Designing an antibody Fv against ferredoxin

The surface of ferredoxin that this antibody covers is built mostly from loops and short helical stretches. It mixes nonpolar side chains with acidic ones, and offers exposed backbone for hydrogen bonding.

Target sequence: MADLSLKWKQNMHGKMFVDQSCIACDACVLAAPDNFKMDEDEGHAFVSKQPASAEEEAACKEAMDGCPVEAIGDFGEQEEA

Starting Fv: VH: EVQLVQSGPELKKPGASVKVSCKASGYNSTIRAINWVRQAPGQGLEWMGWIIAAPDEPTYADDFKGRFVFSLDTSVSTAYLQISSLKAEDTAVYYCERSLGPSNWGQGTLVTVSS VL: DIQVTQSPSSLSASVGDRVTITCITSTDTKYNLNWYQQKPGKVPKLLISGVIRLKPGVPSRFSGSGSGTDFTLTISSLQPEDVATYYCLQLAKGSATFGQGTKVEIK

This is the structural model for those sequences.
């Protein structure tokens, strides 16, 4: 499960986020190209745009479900514990 | 540019242990994740597992649960692979790889297990 | 666990030929499929990630395609420097699996 305290600061503010366990596998960028980008220099993905349609919501869920290290969460607006 | 430099070749007897190191150096040499990959002589690549710094947990492929231990020492940007109770079939080149996306491979460490 | 089957195990082709290598997985990769090149005596090099994303510095004659469980690496015009063994890798939650490799040689 993704760790809110380890989210990348590059993430656009909102519910979707990528945390520091990301291994830069590109899967999320392919699943949700409107919402995720790869930072090639730092070697991790980040949320470039929060989902703004039902189609983008579904794509972001696919990206989250397909992450091999579970680095993507959808609770980015919750308070950190 | 980050480089992964592995420790030198090892010649061991069956039953011994070995510890292979993999040091990241260069700008931004922080280790977030390290994969370990084995290649026996004349064989293909085998994924052994990975270790991720946060939450600092190793994951092992089924064939590598038991005698194989991954660890990180982030204070010196170094990952380790320890193999205990060495067997002849452990003879292989062992690679560390920092990330599967923007790939960066160590040069490999030959471990030879011979009586 | 994940099974990944690569074919052919070896091939021999002429310079300029189109070469295709296939990778069949036992489960949907969900875009977690990479291709690696290992030249003789060298460390492996990542060519393609995310099924189709060509990595910087990789010649444009290399391409990836496929979806679900069926994937292809294509070399549109084989060059002498492409002599290597090629591997696919599927990542999944808590695991990854290499194909057994495809050795490519020049006739």
């Amino acid at each position: 499960m993704a760790d809110l305290s380890l989210k990348w600061k590059q993430n656009m503010h909102g519910k979707m986020f990528v945390d520091q366990s990301c291994i830069a596998c590109d899967a999320c960028v392919l699943a949700a190209p409107d919402n995720f980008k790869m930072d090639e220099d730092e070697g991790h993905a980040f949320v470039s745009k929060q989902p703004a349609s039902a189609e983008e919501e579904a794509a972001c869920k696919e990206a989250m479900d397909g992450c091999p290290v579970e680095a993507i969460g959808d609770f980015g607006e919750q308070e950190e514990a | 540019e980050v480089q992964l430099v592995q420790s030198g070749p090892e010649l061991k007897k069956p039953g011994a242990s070995v510890k292979v190191s993999c040091k990241a150096s260069g700008y931004n040499s922080t280790i977030r994740a390290i994969n370990w990959v084995r290649q026996a002589p004349g064989q293909g690549l085998e994924w052994m597992g990975w270790i991720i710094a946060a939450p600092d947990e190793p994951t092992y492929a089924d064939d590598f649960k038991g005698r194989f231990v991954f660890s990180l020492d982030t204070s010196v940007s170094t990952a380790y692979l320890q193999i205990s109770s060495l067997k002849a079939e452990d003879t292989a080149v062992y690679y560390c790889e920092r990330s599967l996306g923007p790939s960066n491979w160590g040069q490999g460490t030959l471990v030879t297990v011979s009586s | 666990d994940i099974q990944v089957t690569q074919s052919p195990s070896s091939l021999s082709a002429s310079v300029g030929d189109r070469v295709t290598i296939t990778c069949i997985t036992s489960t949907d990769t969900k875009y977690n499929l990479n291709w690696y090149q290992q030249k003789p005596g060298k460390v492996p090099k990542l060519l393609i990630s995310g099924v189709i994303r060509l990595k910087p510095g990789v010649p444009s004659r290399f391409s990836g395609s496929g979806s679900g469980t069926d994937f292809t690496l294509t070399i549109s015009s084989l060059q002498p420097e492409d002599v290597a063994t090629y591997y696919c890798l599927q990542l999944a939650k808590g695991s990854a699996t290499f194909g057994q490799g495809t050795k490519v040689e020049i006739k």

The structures and binding effects here are model predictions, so experiments might show something different. Numbering is sequential along each chain and follows no antibody scheme. Binder residues are marked heavy or light, and all others belong to ferredoxin. Each round starts from the working design, the best so far.

1. By the model's reckoning, the light G50->R variant is a far weaker binder than the starting design. The glycine, in CDR-L2, lies just within reach of target C25, D26 and L30. With arginine there, the complex cannot be modelled with confidence, so no new contacts can be read. A long, charged side chain may be hard to accommodate here, even beside an aspartate. Glycine stays.

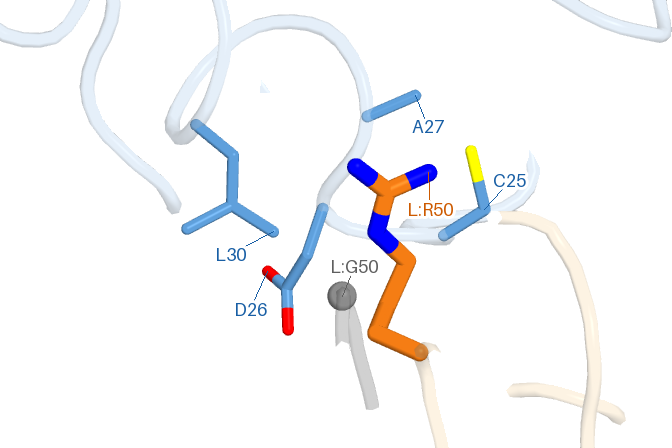
Light G50->R beside target C25, D26, A27 and L30, with the old residue in gray, the new in orange and the target's in blue. Each close-up shows one of several predicted models, with close polar atoms joined by dashes; the text goes by what most predictions agree on, which may be fewer bonds.

2. Heavy A54->S on the binder: predicted binding is about flat against the working design. This CDR-H2 alanine rests against target L6, whereas the more polar serine only grazes L6 and S21. Elsewhere, light G50 gains a backbone hydrogen bond with C25 and light R53 reaches L30, but light G94 loses its backbone bond with P68. The gains and losses may cancel, and alanine stays.

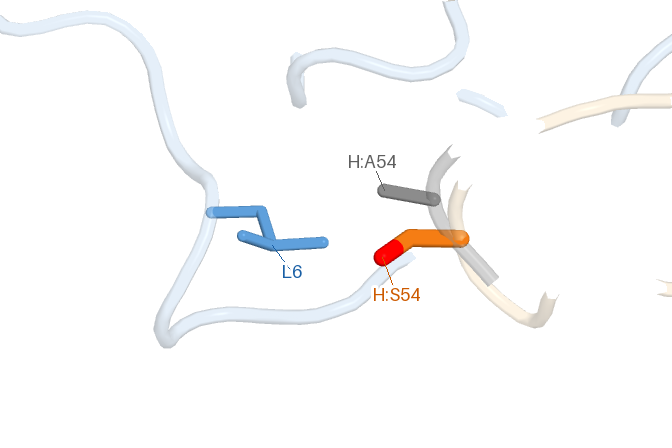
Heavy A54->S beside target L6.

3. Light I52->R leaves the binder's modelled hold on the target about as it was. Both side chains lie against target L30 from CDR-L2. The hydrocarbon stem of arginine can probably stand in for isoleucine, while its charged tip finds no partner. The replacement is not kept.

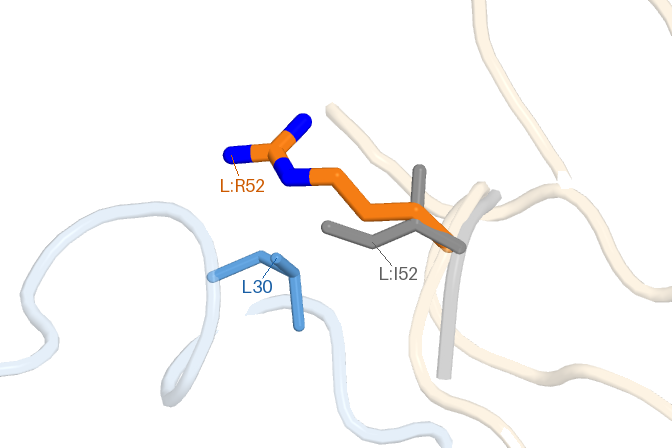
Light I52->R beside target L30.

4. The heavy R32->S variant is computed to bind about as well as the working design. The CDR-H1 arginine lies against target W8 and hydrogen bonds to the backbone of E42 and G43. Serine gives these up and bonds to the backbone of Q20, which may make up for the loss in this setting. Arginine stays.

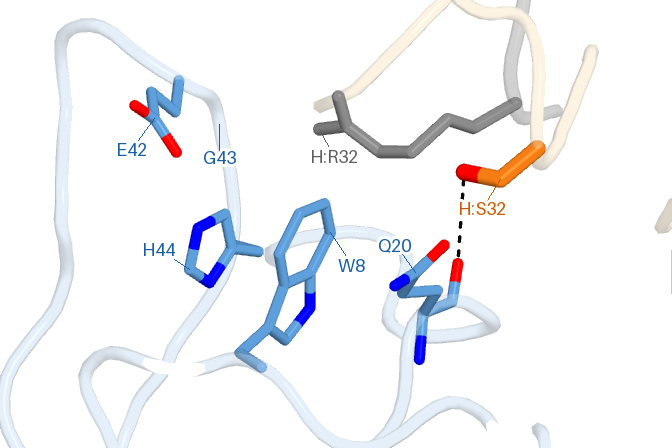
Heavy R32->S among target W8, Q20, E42 and G43.

5. Light G50->V: expected binding is roughly level with the working design. Where glycine makes only glancing contact, valine fits against target D26, A27 and L30, and heavy N28 gains a hydrogen bond to the backbone of D41. The position that rejects arginine thus seems to have room for a compact nonpolar group. The added contacts bring no clear benefit, however, and glycine stays.

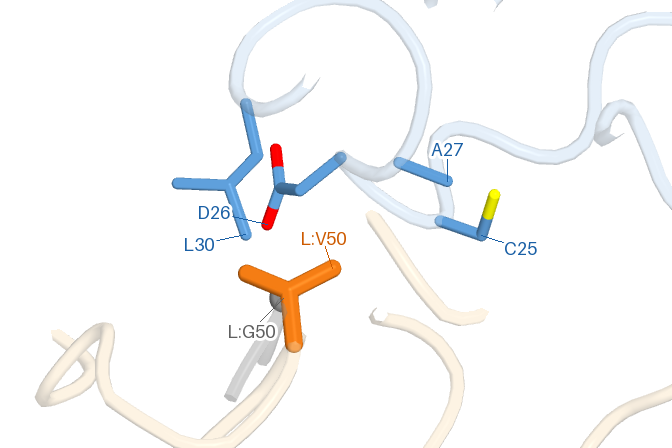
Light G50->V beside target C25, D26, A27 and L30.

6. Heavy P102->S + light N32->Y + light L91->M leaves the predicted hold looser than the working design's. In CDR-L1, tyrosine keeps the asparagine's contacts with target G66 and P68 and adds C25, A27 and a bond to the C67 backbone. In CDR-L3, methionine trades P68 for I23 and C25. The CDR-H3 serine loses proline's faint contact with E40 and G43, while light R53 reaches M38. The richer contacts do not explain the decline, and no single replacement can be blamed. All are dropped.

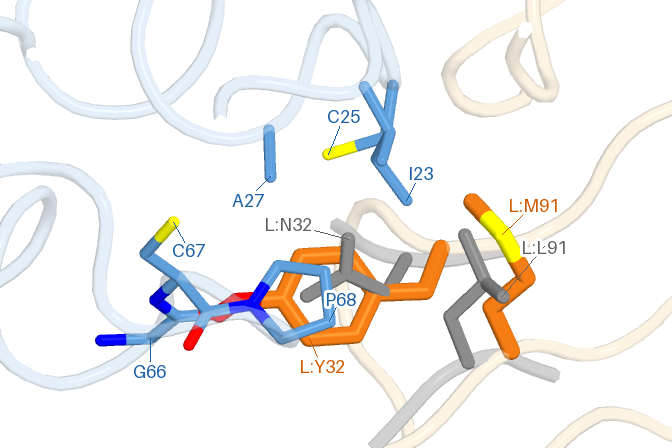
Light N32->Y + light L91->M among target I23, C25, A27, G66, C67 and P68.

7. As the model has it, the light K93->N variant binds more weakly than the working design. The CDR-L3 lysine runs along target P68 and E70 and hydrogen bonds to the backbone of D65. Asparagine offers only a hydrogen bond to E70, though heavy N28 gains one to the D41 backbone. Lysine's reach, and perhaps its charge near acidic residues, seems useful here, and it is retained.

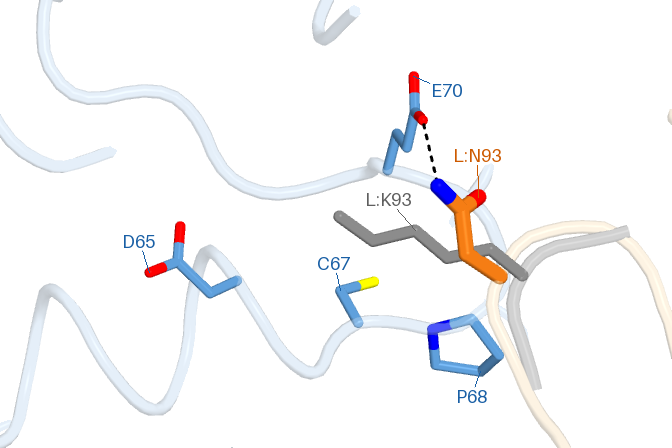
Light K93->N beside target D65, P68 and E70.

8. Heavy S99->D + light N32->E + light L91->M: computed binding is down from the working design. The original serine brushes target I23, the asparagine bonds to the G66 backbone, and both asparagine and leucine meet P68. The variant has no reliable placement on the target. Adding two carboxylates against an acidic protein is a plausible cause, though unproven. The set is discarded.

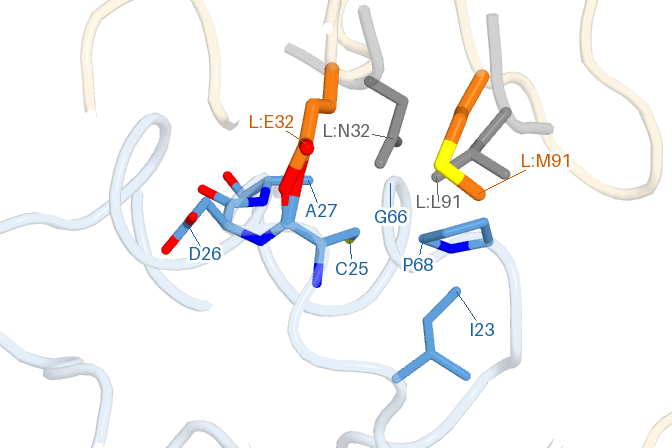
Light N32->E + light L91->M among target I23, C25, D26, G66 and P68.

9. Heavy R32->K + heavy I52->Y + light K93->V loosens the modelled hold relative to the working design. The set alters three contact sites at once: the arginine's at target W8, E42 and G43, the CDR-H2 isoleucine's at S21 and V69, and the lysine's at D65, P68 and E70. The resulting complex is too uncertain to show which loss matters, and the working design stands.

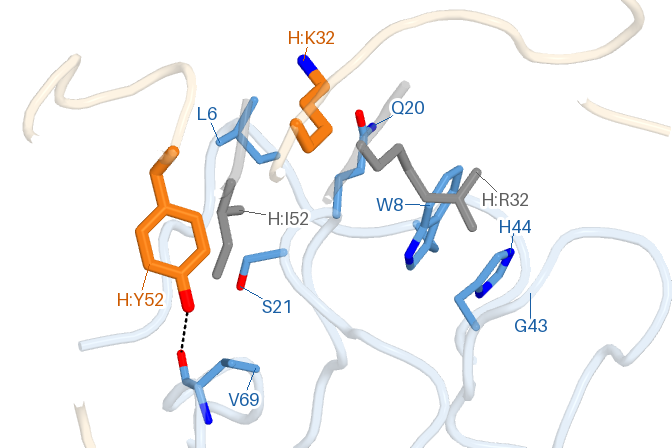
Heavy R32->K + heavy I52->Y among target W8, S21, G43 and V69.

10. By the model's estimate, the heavy S99->Y variant is about as good a binder as the working design. In CDR-H3, tyrosine settles against target I23, which serine hardly reaches. An aromatic ring is a reasonable partner for isoleucine, but the closer contact brings no clear gain, so serine stays.

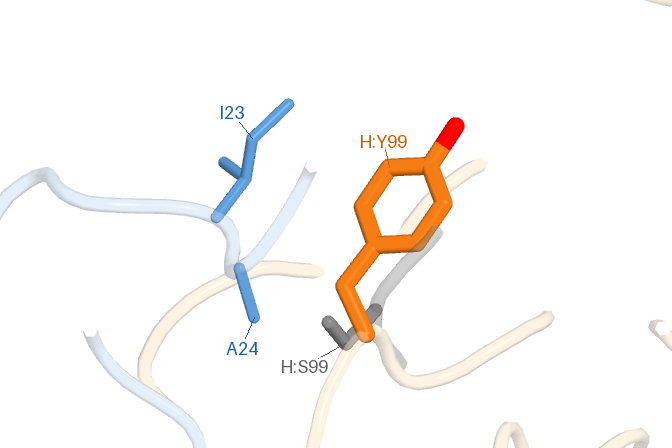
Heavy S99->Y beside target I23 and A24.

11. Light R53->L: predicted binding is up on the working design. The CDR-L2 arginine lies against target D26 and forms a salt bridge with it. Leucine gives up the bridge, still touches D26 and adds L30. An exposed salt bridge often earns little because water competes for both charges, so covering nonpolar L30 may be the better trade. Light L53 enters the working design.

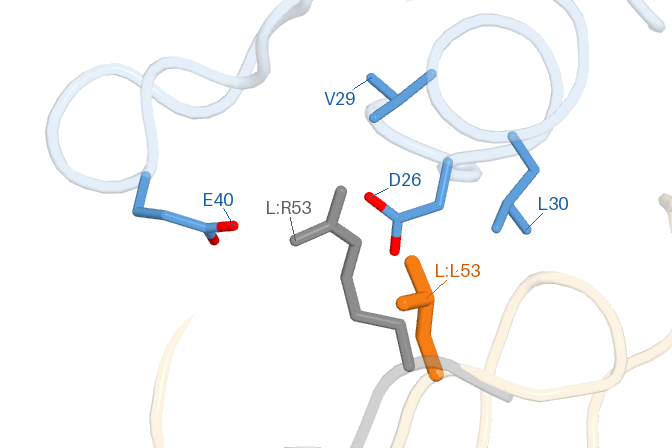
Light R53->L beside target D26, V29, L30 and E40.

12. Light Y31->D leaves the expected hold looser than that of the new working design. The CDR-L1 tyrosine covers target A27, L30 and A31, a nonpolar helical face. Aspartate makes no lasting contact, probably because it is too short and too polar for that surface. Tyrosine stays.

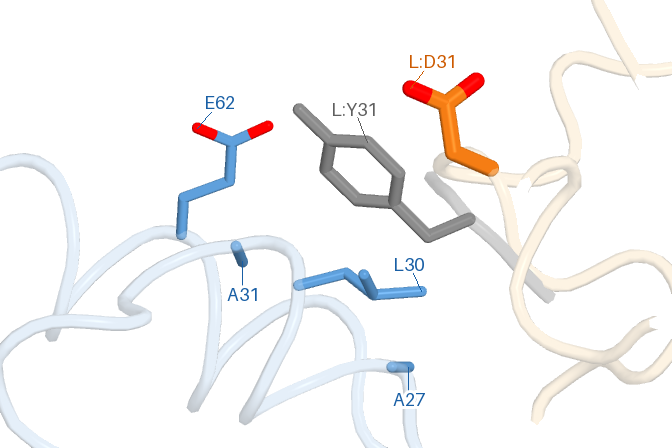
Light Y31->D beside target A27, L30, A31 and E62.

13. The light Y31->K variant is predicted to be a weaker binder than the working design. Lysine keeps the contact with target L30 and forms a salt bridge with E62, but uncovers A27 and A31. Nearby, light K30 gains contact with G66 and light N32 with P68. These additions apparently cannot replace a broad ring on the helix, and tyrosine is again retained.

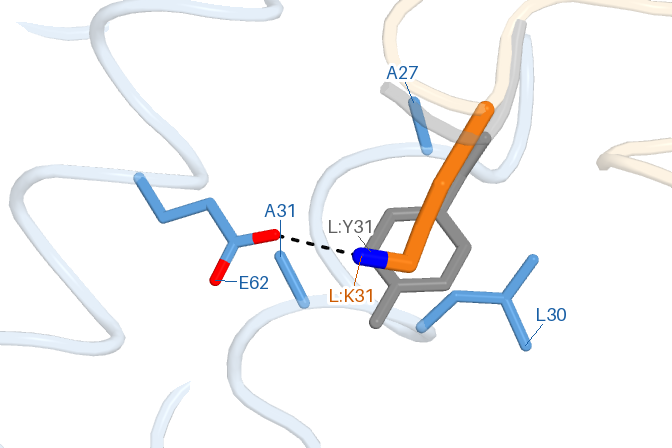
Light Y31->K beside target A27, L30, A31 and E62.

14. Heavy R32->W + heavy L100->T + light K93->S: modelled binding falls below the working design's. Tryptophan still meets target W8 but lacks the arginine's hydrogen bonds, which now reach the backbone of C22 as well as E42 and G43. In CDR-H3, threonine touches G43 as leucine does. Serine loses the lysine's bond to D65 and only skims P68 and E70. Light K30 and light N32 gain contact with G66 and P68, respectively. The lost hydrogen bonds are a likely cause, though their effects cannot be separated. Nothing is kept.

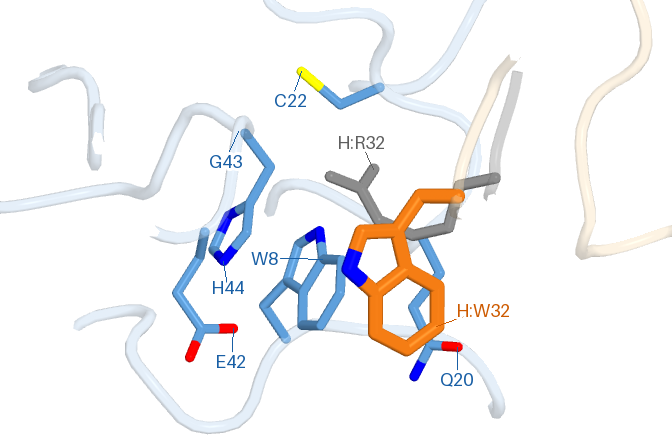
Heavy R32->W among target W8, C22, E42 and G43.

15. Heavy P55->K leaves the computed hold tighter than the working design's. The CDR-H2 proline scarcely reaches target S21, whereas lysine lies against it and hydrogen bonds to the backbone of V69. Heavy A54 also closes on Q20 and S21, and heavy S99 on I23. Lysine supplies reach and a hydrogen bond donor, and removing proline may let the loop settle closer. Heavy K55 is carried forward.

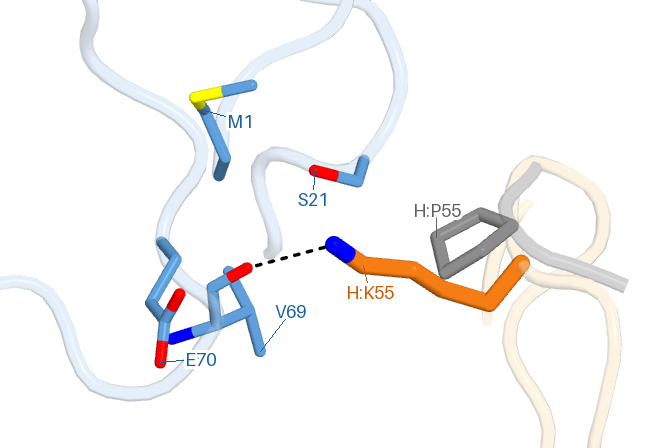
Heavy P55->K among target M1, S21, V69 and E70.

16. By the model's reckoning, the heavy S99->L + heavy L100->N + light Y31->F variant is a stronger binder than the working design. Heavy L99 gives target I23 a nonpolar partner, heavy N100 stays at the fringe near G43, and light F31 covers A27, L30 and A31 as tyrosine does. Heavy R32 picks up a bond to the C22 backbone, while light K30 trades a salt bridge with E62 for contact with G66. Better matching of nonpolar surfaces may explain the gain, but the credit belongs to the set. All three are carried forward.

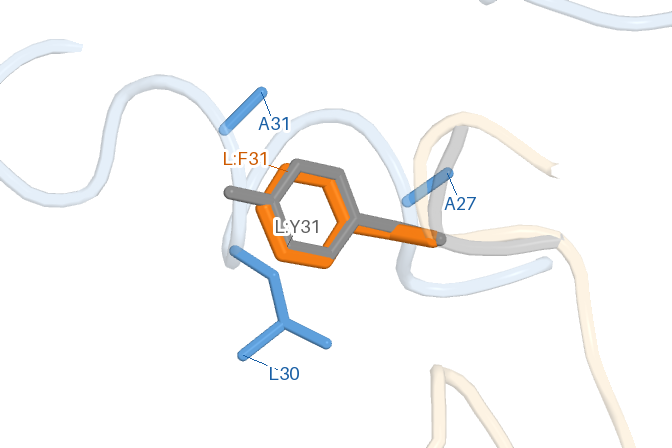
Light Y31->F beside target A27, L30 and A31.

17. Heavy K55->Y + heavy L99->N + light L91->Y: predicted binding is sharply down from the working design. Heavy Y55 keeps the lysine's contacts and also leans on target V69, heavy N99 still meets I23, and light Y91 adds I23 and C25 to P68. Light S49 moves against D26, but light K30 and light N32 lose their packing with G66 and P68. Crowding by the rings or a polar amide on I23 could contribute, yet the contacts hardly account for so large a fall. The set is dropped.

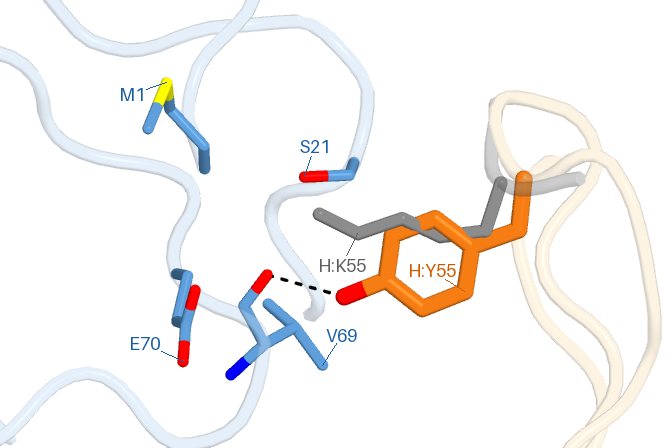
Heavy K55->Y among target M1, S21, V69 and E70.

18. Heavy R32->S leaves the modelled hold looser than the working design's. The arginine's contact with target W8 and its bonds to the backbone of C22, E42 and G43 all disappear. Unlike in round 4, serine finds no steady partner in return, which may be why the same replacement now has a cost. A neutral result in one background need not carry into another. Arginine stays.

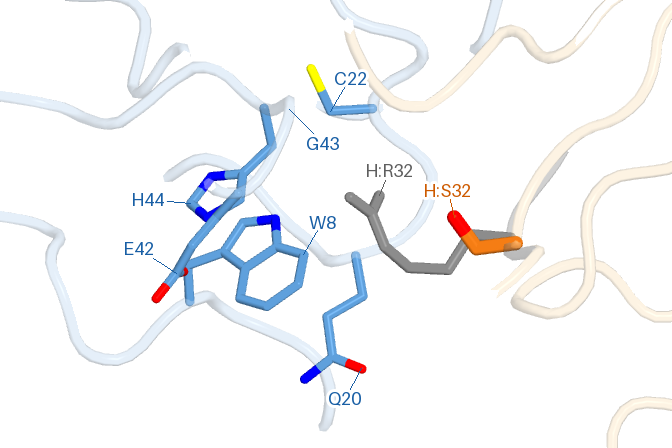
Heavy R32->S among target W8, Q20, C22, E42 and G43.

The best design overall is the one from round 16, carrying heavy P55->K + heavy S99->L + heavy L100->N + light Y31->F + light R53->L. It is predicted to bind far better than the start, and its interface is modelled with confidence.

Final Fv: VH: EVQLVQSGPELKKPGASVKVSCKASGYNSTIRAINWVRQAPGQGLEWMGWIIAAKDEPTYADDFKGRFVFSLDTSVSTAYLQISSLKAEDTAVYYCERLNGPSNWGQGTLVTVSS VL: DIQVTQSPSSLSASVGDRVTITCITSTDTKFNLNWYQQKPGKVPKLLISGVILLKPGVPSRFSGSGSGTDFTLTISSLQPEDVATYYCLQLAKGSATFGQGTKVEIK

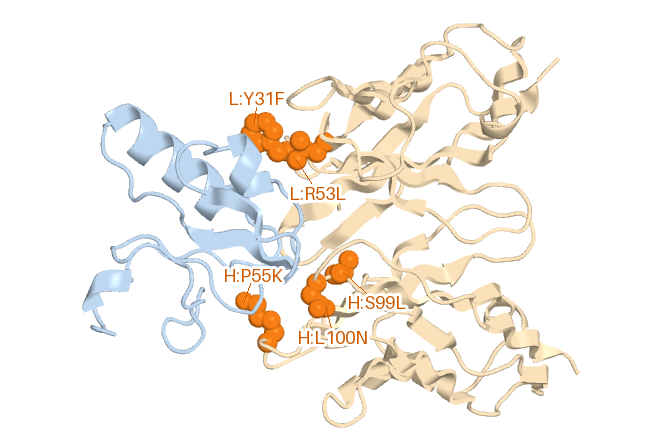
The whole final complex, with ferredoxin in pale blue, the Fv in pale orange and the side chains that differ from the start as orange spheres.

On the light chain, the predictions favor nonpolar cover for the target helix at A27, L30 and A31: an aromatic ring at light 31 and leucine at light 53, alongside light I52. Light S49 and light K55 supply polar partners for D26. The stretch from D65 to E70 is held by light N32, light L91, light G94 and a long lysine at light 93.

On the heavy chain, they favor long hydrogen bond donors that reach target backbone, namely arginine at heavy 32 for C22, E42 and G43, and lysine at heavy 55 for V69. Heavy W50, heavy I52 and heavy L99 give nonpolar cover to I23 and V69, although the leucine's benefit is seen only as part of a set.

The predictions disfavor arginine at light 50, either charge at light 31, and shorter side chains at light 93 or, in the final setting, heavy 32. Sets that alter light N32 or light L91 also fare poorly, with individual blame unresolved. Ferredoxin's acidity does not make every positive charge useful, and in these models the match between a side chain and its patch matters more than simply adding contacts.